# Minibinder variants against an ASCH domain-containing protein

Target, an ASCH domain-containing protein: MGRYVELGPYLRFKRKYLEGILDGKKRVTVRYGIVRPRFSLVYIVCCDHIYGEAIITKVYYTRLEKVGQDVIEAEGFGSREELVSELKEIYGEVRDGDTVSVIFFSLVRKYDKPVPLARLGEGV

Starting binder: SEQEMKEAIRQILYIILIIVQETRESLLEAIEARGEGEEAERETEAVEEVAEKIMKAIAEMLKGLQ

Structure prediction before any mutation:
Amino acid sequence: MGRYVELGPYLRFKRKYLEGILDGKKRVTVRYGIVRPRFSLVYIVCCDHIYGEAIITKVYYTRLEKVGQDVIEAEGFGSREELVSELKEIYGEVRDGDTVSVIFFSLVRKYDKPVPLARLGEGV
Amino acid sequence: SEQEMKEAIRQILYIILIIVQETRESLLEAIEARGEGEEAERETEAVEEVAEKIMKAIAEMLKGLQ
């Protein structure tokens, strides 16, 4: 088993994914390792700001090589190679046999104005 | 007011969400404590399915308050 992280209260994303999340189109994220949410309610965080709130509706764990094509496409990638490349950029060395977390979420509140993150955020 | 009522409902839904999550974790711990096997896997899948359905319903209710 590789990385183990408890998630919460922030679910952090790169800016390039934010529009799809806030539009409700991006509803899944794949994270390296075992990521266990402390609570189902999470804040959507990007760029030192909170943009809204989401409910984590499902989490499952699998090997990176076993991530289904439906999840890859739902993440917004055209291929497994794109998903792997993104994970390597974020986490460094990533192998096909490594465990990943597939996290489904539903945006339930979008803030009119992003709220500054007063404290240092903790990543997933 | 309408806004005060919406906020009260939101807080109740958050409490229910916490209860669902705590109940899920308690049930999964009880299943694990009884051992492993096909029955434990079946029970785990049932708990997860029910929890997911409830969380999705809560999410839809929260969306309706926006």

All structures and binding effects described here were computed, not measured.

## Step 1: E52->D and A59->L

In the binder's second helix, E52 rested against target K58, and A59 against target I55. Status of the pair: predicted affinity fell far below the starting template's. No reliable bound arrangement emerged, so contacts could not explain the loss.

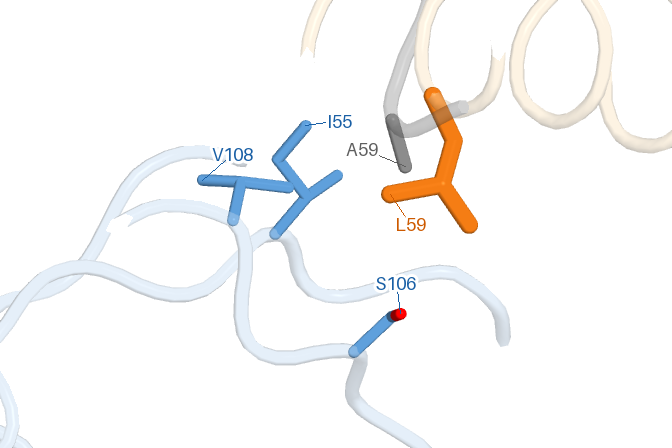
A59->L near target I55, S106 and V108, with the old side chain gray, the new one orange and target residues blue. Each close-up shows one of several predicted models, with close polar atoms joined by dashes; the description keeps to bonds found in a majority of the models.

## Step 2: I18->E and M55->K

Binder I18, in the first helix, had no stable partner, while M55, in the second, touched target S40 and T57. In a word, the prediction was better, and this became the template. E18 met target F39, and K55 kept methionine's contacts while hydrogen-bonding to target S40. These additions may have outweighed binder Q21 losing target F39 and two backbone hydrogen bonds, though neither mutation was tested alone.

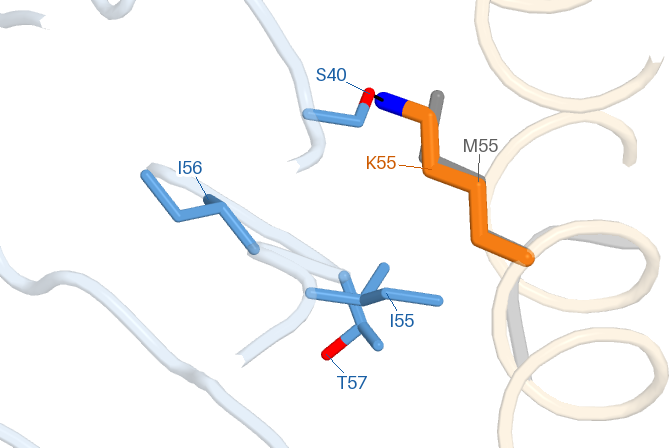
M55->K with target S40, I55, I56 and T57.

## Step 3: A59->G and Q66->E

Binder A59 touched target I55, and the terminal Q66 hydrogen-bonded to the backbone of target V108. Expected effect on affinity: detrimental. G59 only grazed target I55 and V108, while E66 traded the hydrogen bond for contact with target R109. That trade, thinner packing or glycine's tendency to loosen helices could have been responsible.

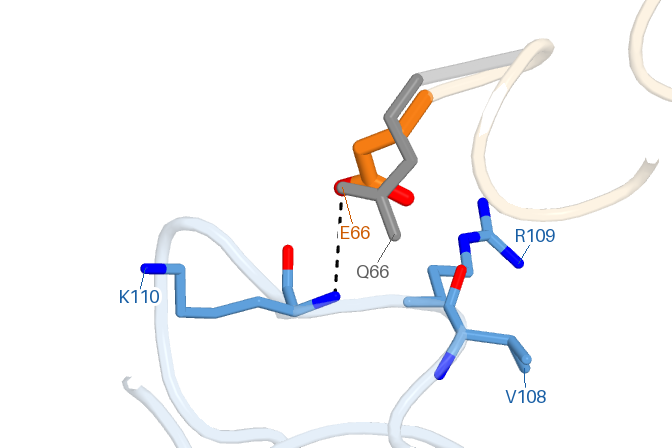
Q66->E with target V108, R109 and K110.

## Step 4: E7->Q and A59->R

Binder E7, in the first helix, formed a salt bridge with target R109; A59 sat against target I55. The pair was predicted to weaken binding. The binder docked differently, with Q7 brushing the target's N-terminus and R59 hydrogen-bonding to the backbone of target E89 and I90, alongside Y91 and G92. Losing the bridge, adding a bulky charge, or both probably disfavored the original placement.

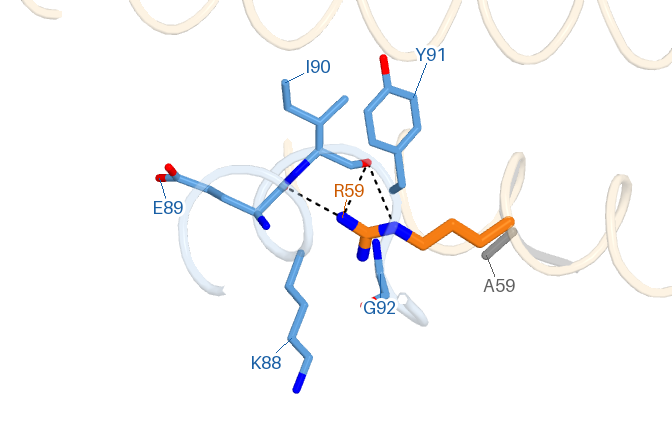
A59->R with target K88 through G92, the old binder overlaid on the new pose.

## Step 5: Q21->H

Binder Q21, in the first helix, hydrogen-bonded to target S40. The model suggested that histidine left affinity higher than before, and it joined the template. H21 kept that bond, added one to the backbone of target R38, and lay against R38 and F39. A flat ring with polar nitrogens seemed to suit this target loop, offering both packing and hydrogen bonding.

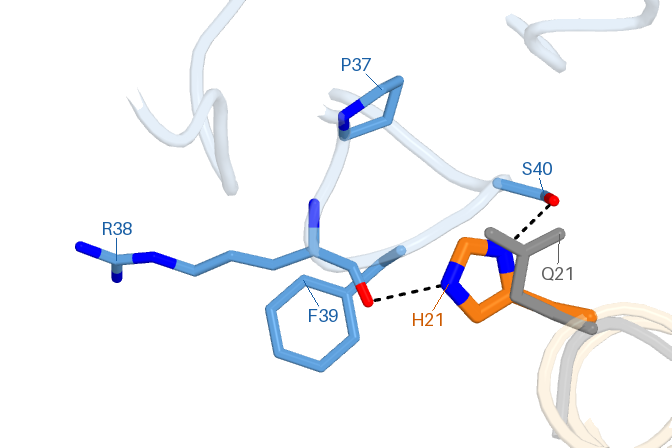
Q21->H with target P37, R38, F39 and S40.

## Step 6: L62->V and Q66->N

Late in the binder's second helix, L62 contacted target I55 and V108; Q66 now only skimmed target V108 through K110. Status of the pair: predicted affinity improved, and both were carried forward. V62 retained target V108, N66 hydrogen-bonded to its backbone, and binder K63 also settled against it. The shorter side chains may have seated this end more snugly, but their contributions were not separated.

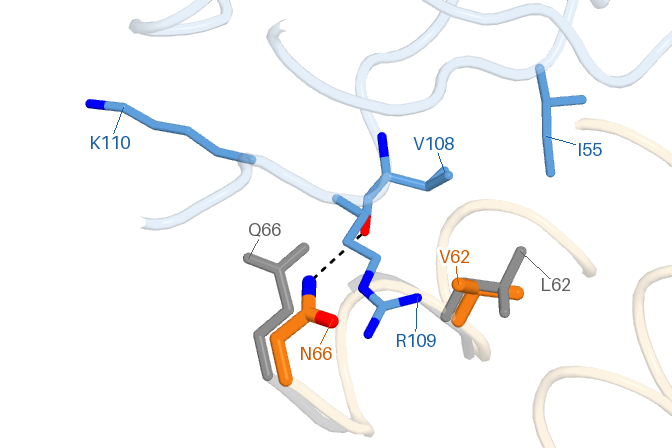
L62->V and Q66->N with target I55, V108, R109 and K110.

## Step 7: K55->R and N66->V

Binder K55 hydrogen-bonded to target S40 and touched T57, while N66 held the backbone of target V108. Summed up, predicted binding was far worse. R55 left target S40 to bond with the backbone of I56 and T57, V66 found no lasting partner, and binder E18 lost target F39. Valine's side chain cannot hydrogen-bond, so the loss plausibly reflected one polar anchor removed and another displaced.

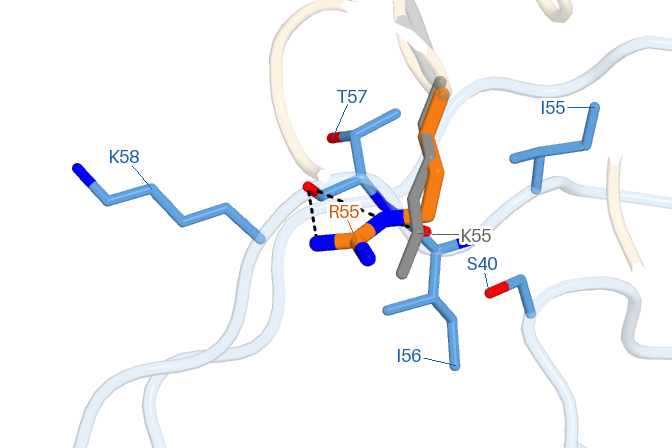
K55->R with target S40, I56 and T57.

## Step 8: E18->A

Binder E18 touched target F39 and hydrogen-bonded to the backbone of S40 and L41. Effect on affinity: essentially none expected, so the template kept E18. A18 made no persistent contact, but binder H21 gained a bond to the backbone of target S40. That may have compensated, or glutamate's bonds may barely have repaid the cost of shedding water.

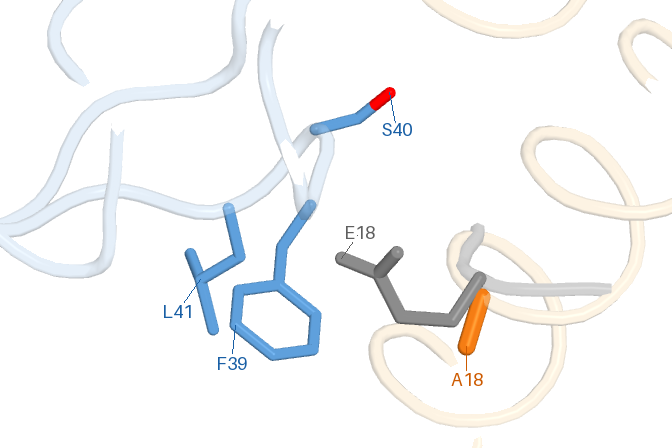
E18->A with target F39, S40 and L41.

## Step 9: E52->Y and A59->L

Binder E52 lay against target K58, and A59 against target I55. Together, the mutations weakened modelled binding. Y52 added target T57, and L59 added target S106 and V108, yet binder K55, K56 and K63 lost their packing against target S40, T57 and V108, respectively. The larger side chains apparently gained contacts at their neighbors' expense.

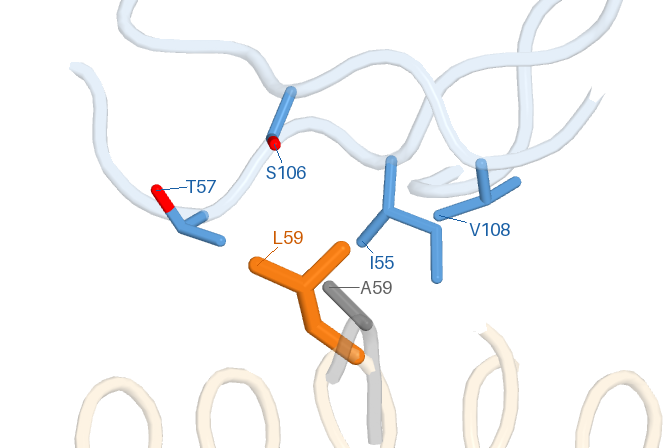
A59->L with target I55, T57, S106 and V108.

## Step 10: H21->F and E52->Y

Binder H21 nestled against target P37, R38 and F39, hydrogen-bonding to S40 and the backbone of P37 and R38. Binder E52 touched target K58. The model put affinity lower than before. F21 preserved the packing without the hydrogen bonds, and Y52 again reached target T57. The missing ring nitrogens were a plausible cause, although Y52 could have contributed.

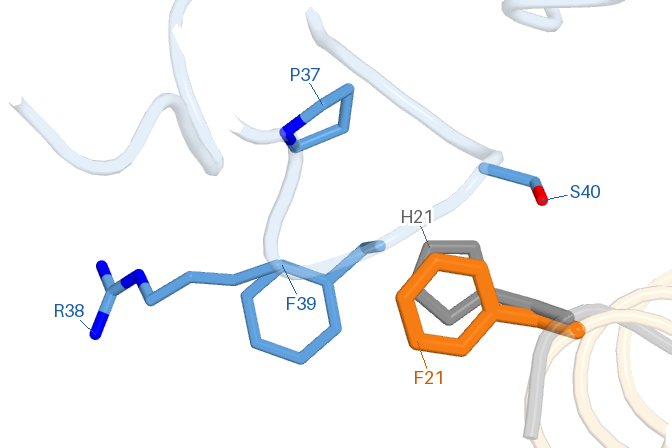
H21->F with target P37, R38, F39 and S40.

## Step 11: H21->K

Binder H21, which engaged the target loop from P37 to S40, was now changed alone. Status of H21->K: computed affinity dropped sharply versus the template. K21 kept only the backbone bond to target R38 and contact with F39, and binder K55 lost its packing against target S40. A flexible chain ending in one amine probably could not replace the ring's simultaneous contacts.

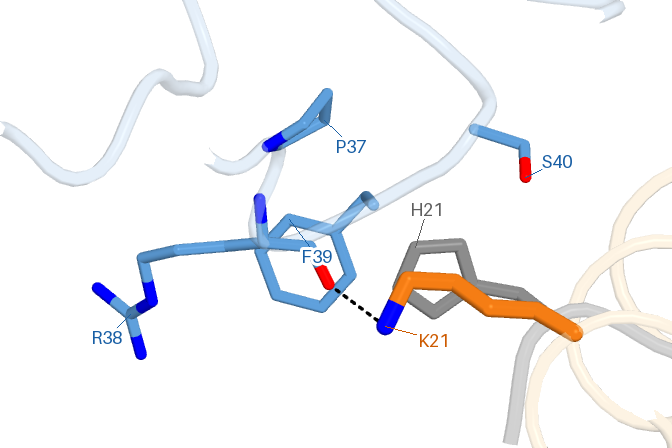
H21->K with target P37, R38, F39 and S40.

## Step 12: A8->I and K53->R

Neither binder A8, in the first helix, nor K53, in the second, consistently touched the target. In a word, the prediction was neutral, and the template stayed unchanged. I8 and R53 were likewise out of contact, which probably explained why they mattered little.

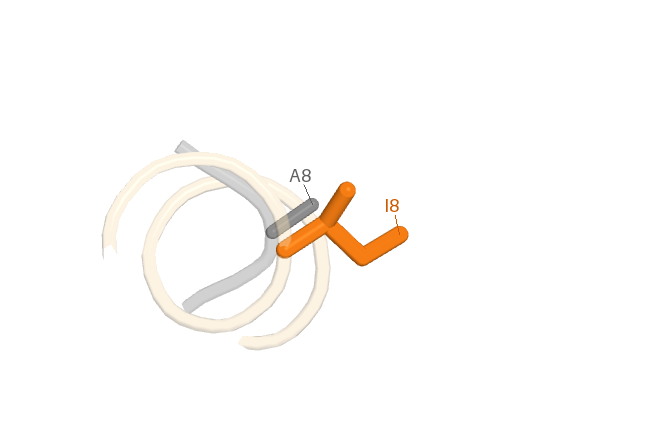
A8->I, with no target residue near enough to draw.

## Step 13: E18->A and H21->Q

Binder E18 engaged target F39 through L41, and H21 engaged target P37 through S40. Predicted effect on affinity: detrimental. A18 had no stable partner, and Q21 kept only the hydrogen bond to target S40. Since E18->A alone had been about neutral, the loss pointed to histidine's removal.

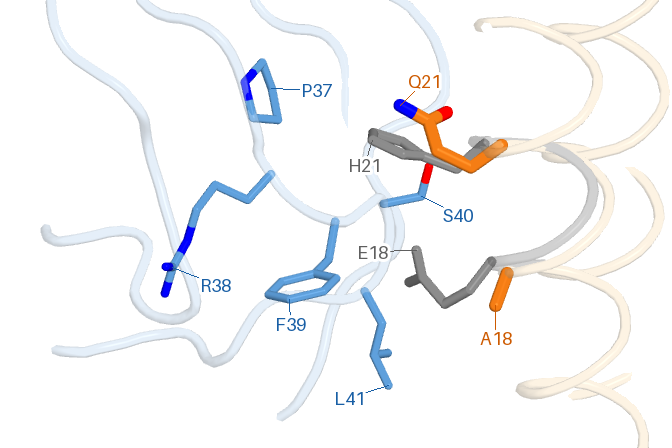
H21->Q and E18->A with target P37 through L41.

## Step 14: V62->F and N66->W

Binder V62 leaned on target V108, and N66 bonded to that residue's backbone. The pair was predicted to weaken binding greatly. F62 added target I55, while W66 kept the backbone bond and reached target R109; farther away, binder E18 lost target F39. These contacts did not readily explain so large a drop, though two bulky aromatics may have strained the fit.

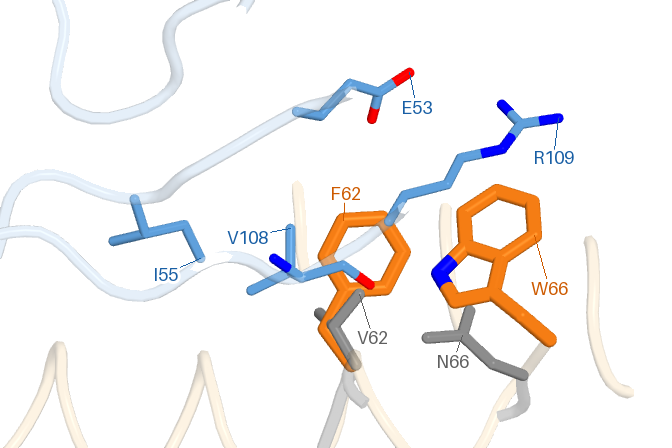
N66->W and V62->F with target E53, I55, V108 and R109.

## Step 15: Y14->E

Binder Y14, in the first helix, rested on target L41 and hydrogen-bonded to target E53. The model suggested that glutamate left affinity much lower than before. E14 still touched target L41 but put a negative charge beside E53. A hydrogen bond had likely given way to repulsion, with less nonpolar surface left to cover the leucine.

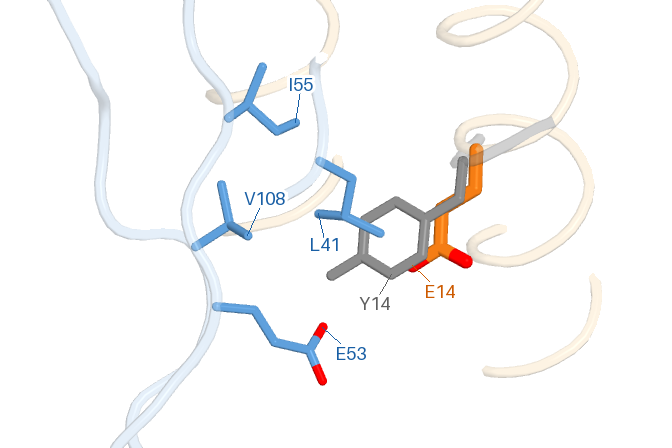
Y14->E with target L41, E53, I55 and V108.

## Step 16: L17->V and E18->A

In the binder's first helix, L17 contacted target S40, L41 and I55, while E18 engaged target F39 through L41. Status of the pair: predicted affinity was roughly retained, and the template stood. V17 reached only target I55, and A18 had no steady partner. Gains elsewhere may have compensated: binder Y14 met target V108, and binder H21 and K55 bonded to the target backbone at S40 and I56, respectively.

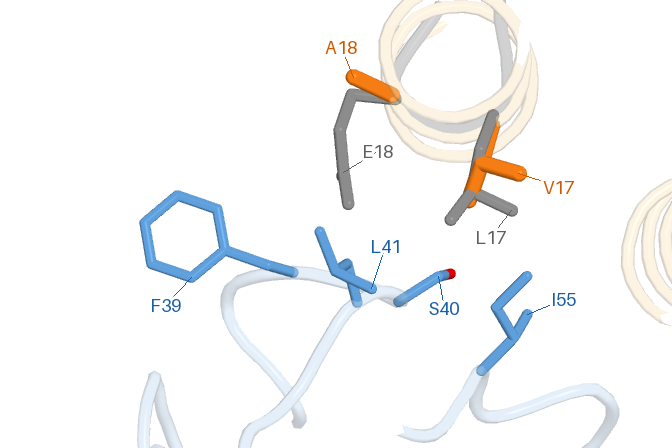
L17->V and E18->A with target F39, S40, L41 and I55.

## The final design and what the predictions favored

The best design was the template from step 6, carrying I18->E, Q21->H, M55->K, L62->V and Q66->N. It was predicted to bind far better than the start, with a confidently modelled interface.

Final binder: SEQEMKEAIRQILYIILEIVHETRESLLEAIEARGEGEEAERETEAVEEVAEKIKKAIAEMVKGLN

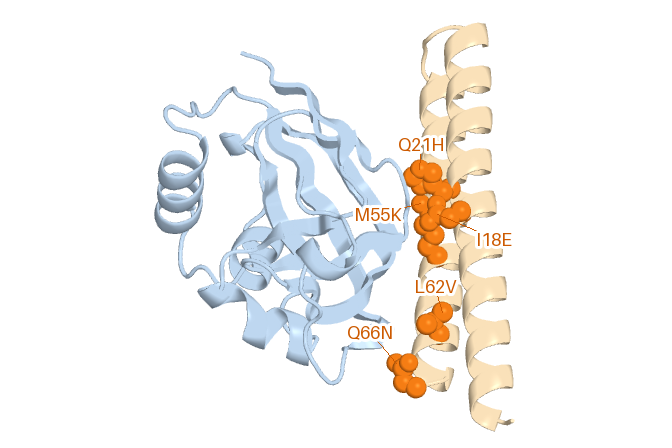
The whole final complex, target pale blue and binder pale orange, with side chains that differ from the start as orange spheres.

On the binder's first helix, the predictions favored rings that both pack and hydrogen-bond: tyrosine at 14 for target L41 and E53, and histidine at 21 for the target's P37 to S40 stretch. Single mutations supported both, with glutamate at 14 and lysine at 21 the clearest choices to avoid. Binder positions 17 and 18 tolerated smaller side chains.

Evidence elsewhere came from paired mutations and was less certain. It favored lysine at binder position 55 for target S40 and T57, alanine at 59 against target I55, and a compact valine at 62 with a hydrogen-bonding asparagine at 66 around target V108. It also supported keeping binder E7 and E52 beside target R109 and K58. The predictions argued against glycine at 59 and bulky replacements at 52, 59, 62 and 66, even where those touched more of the target.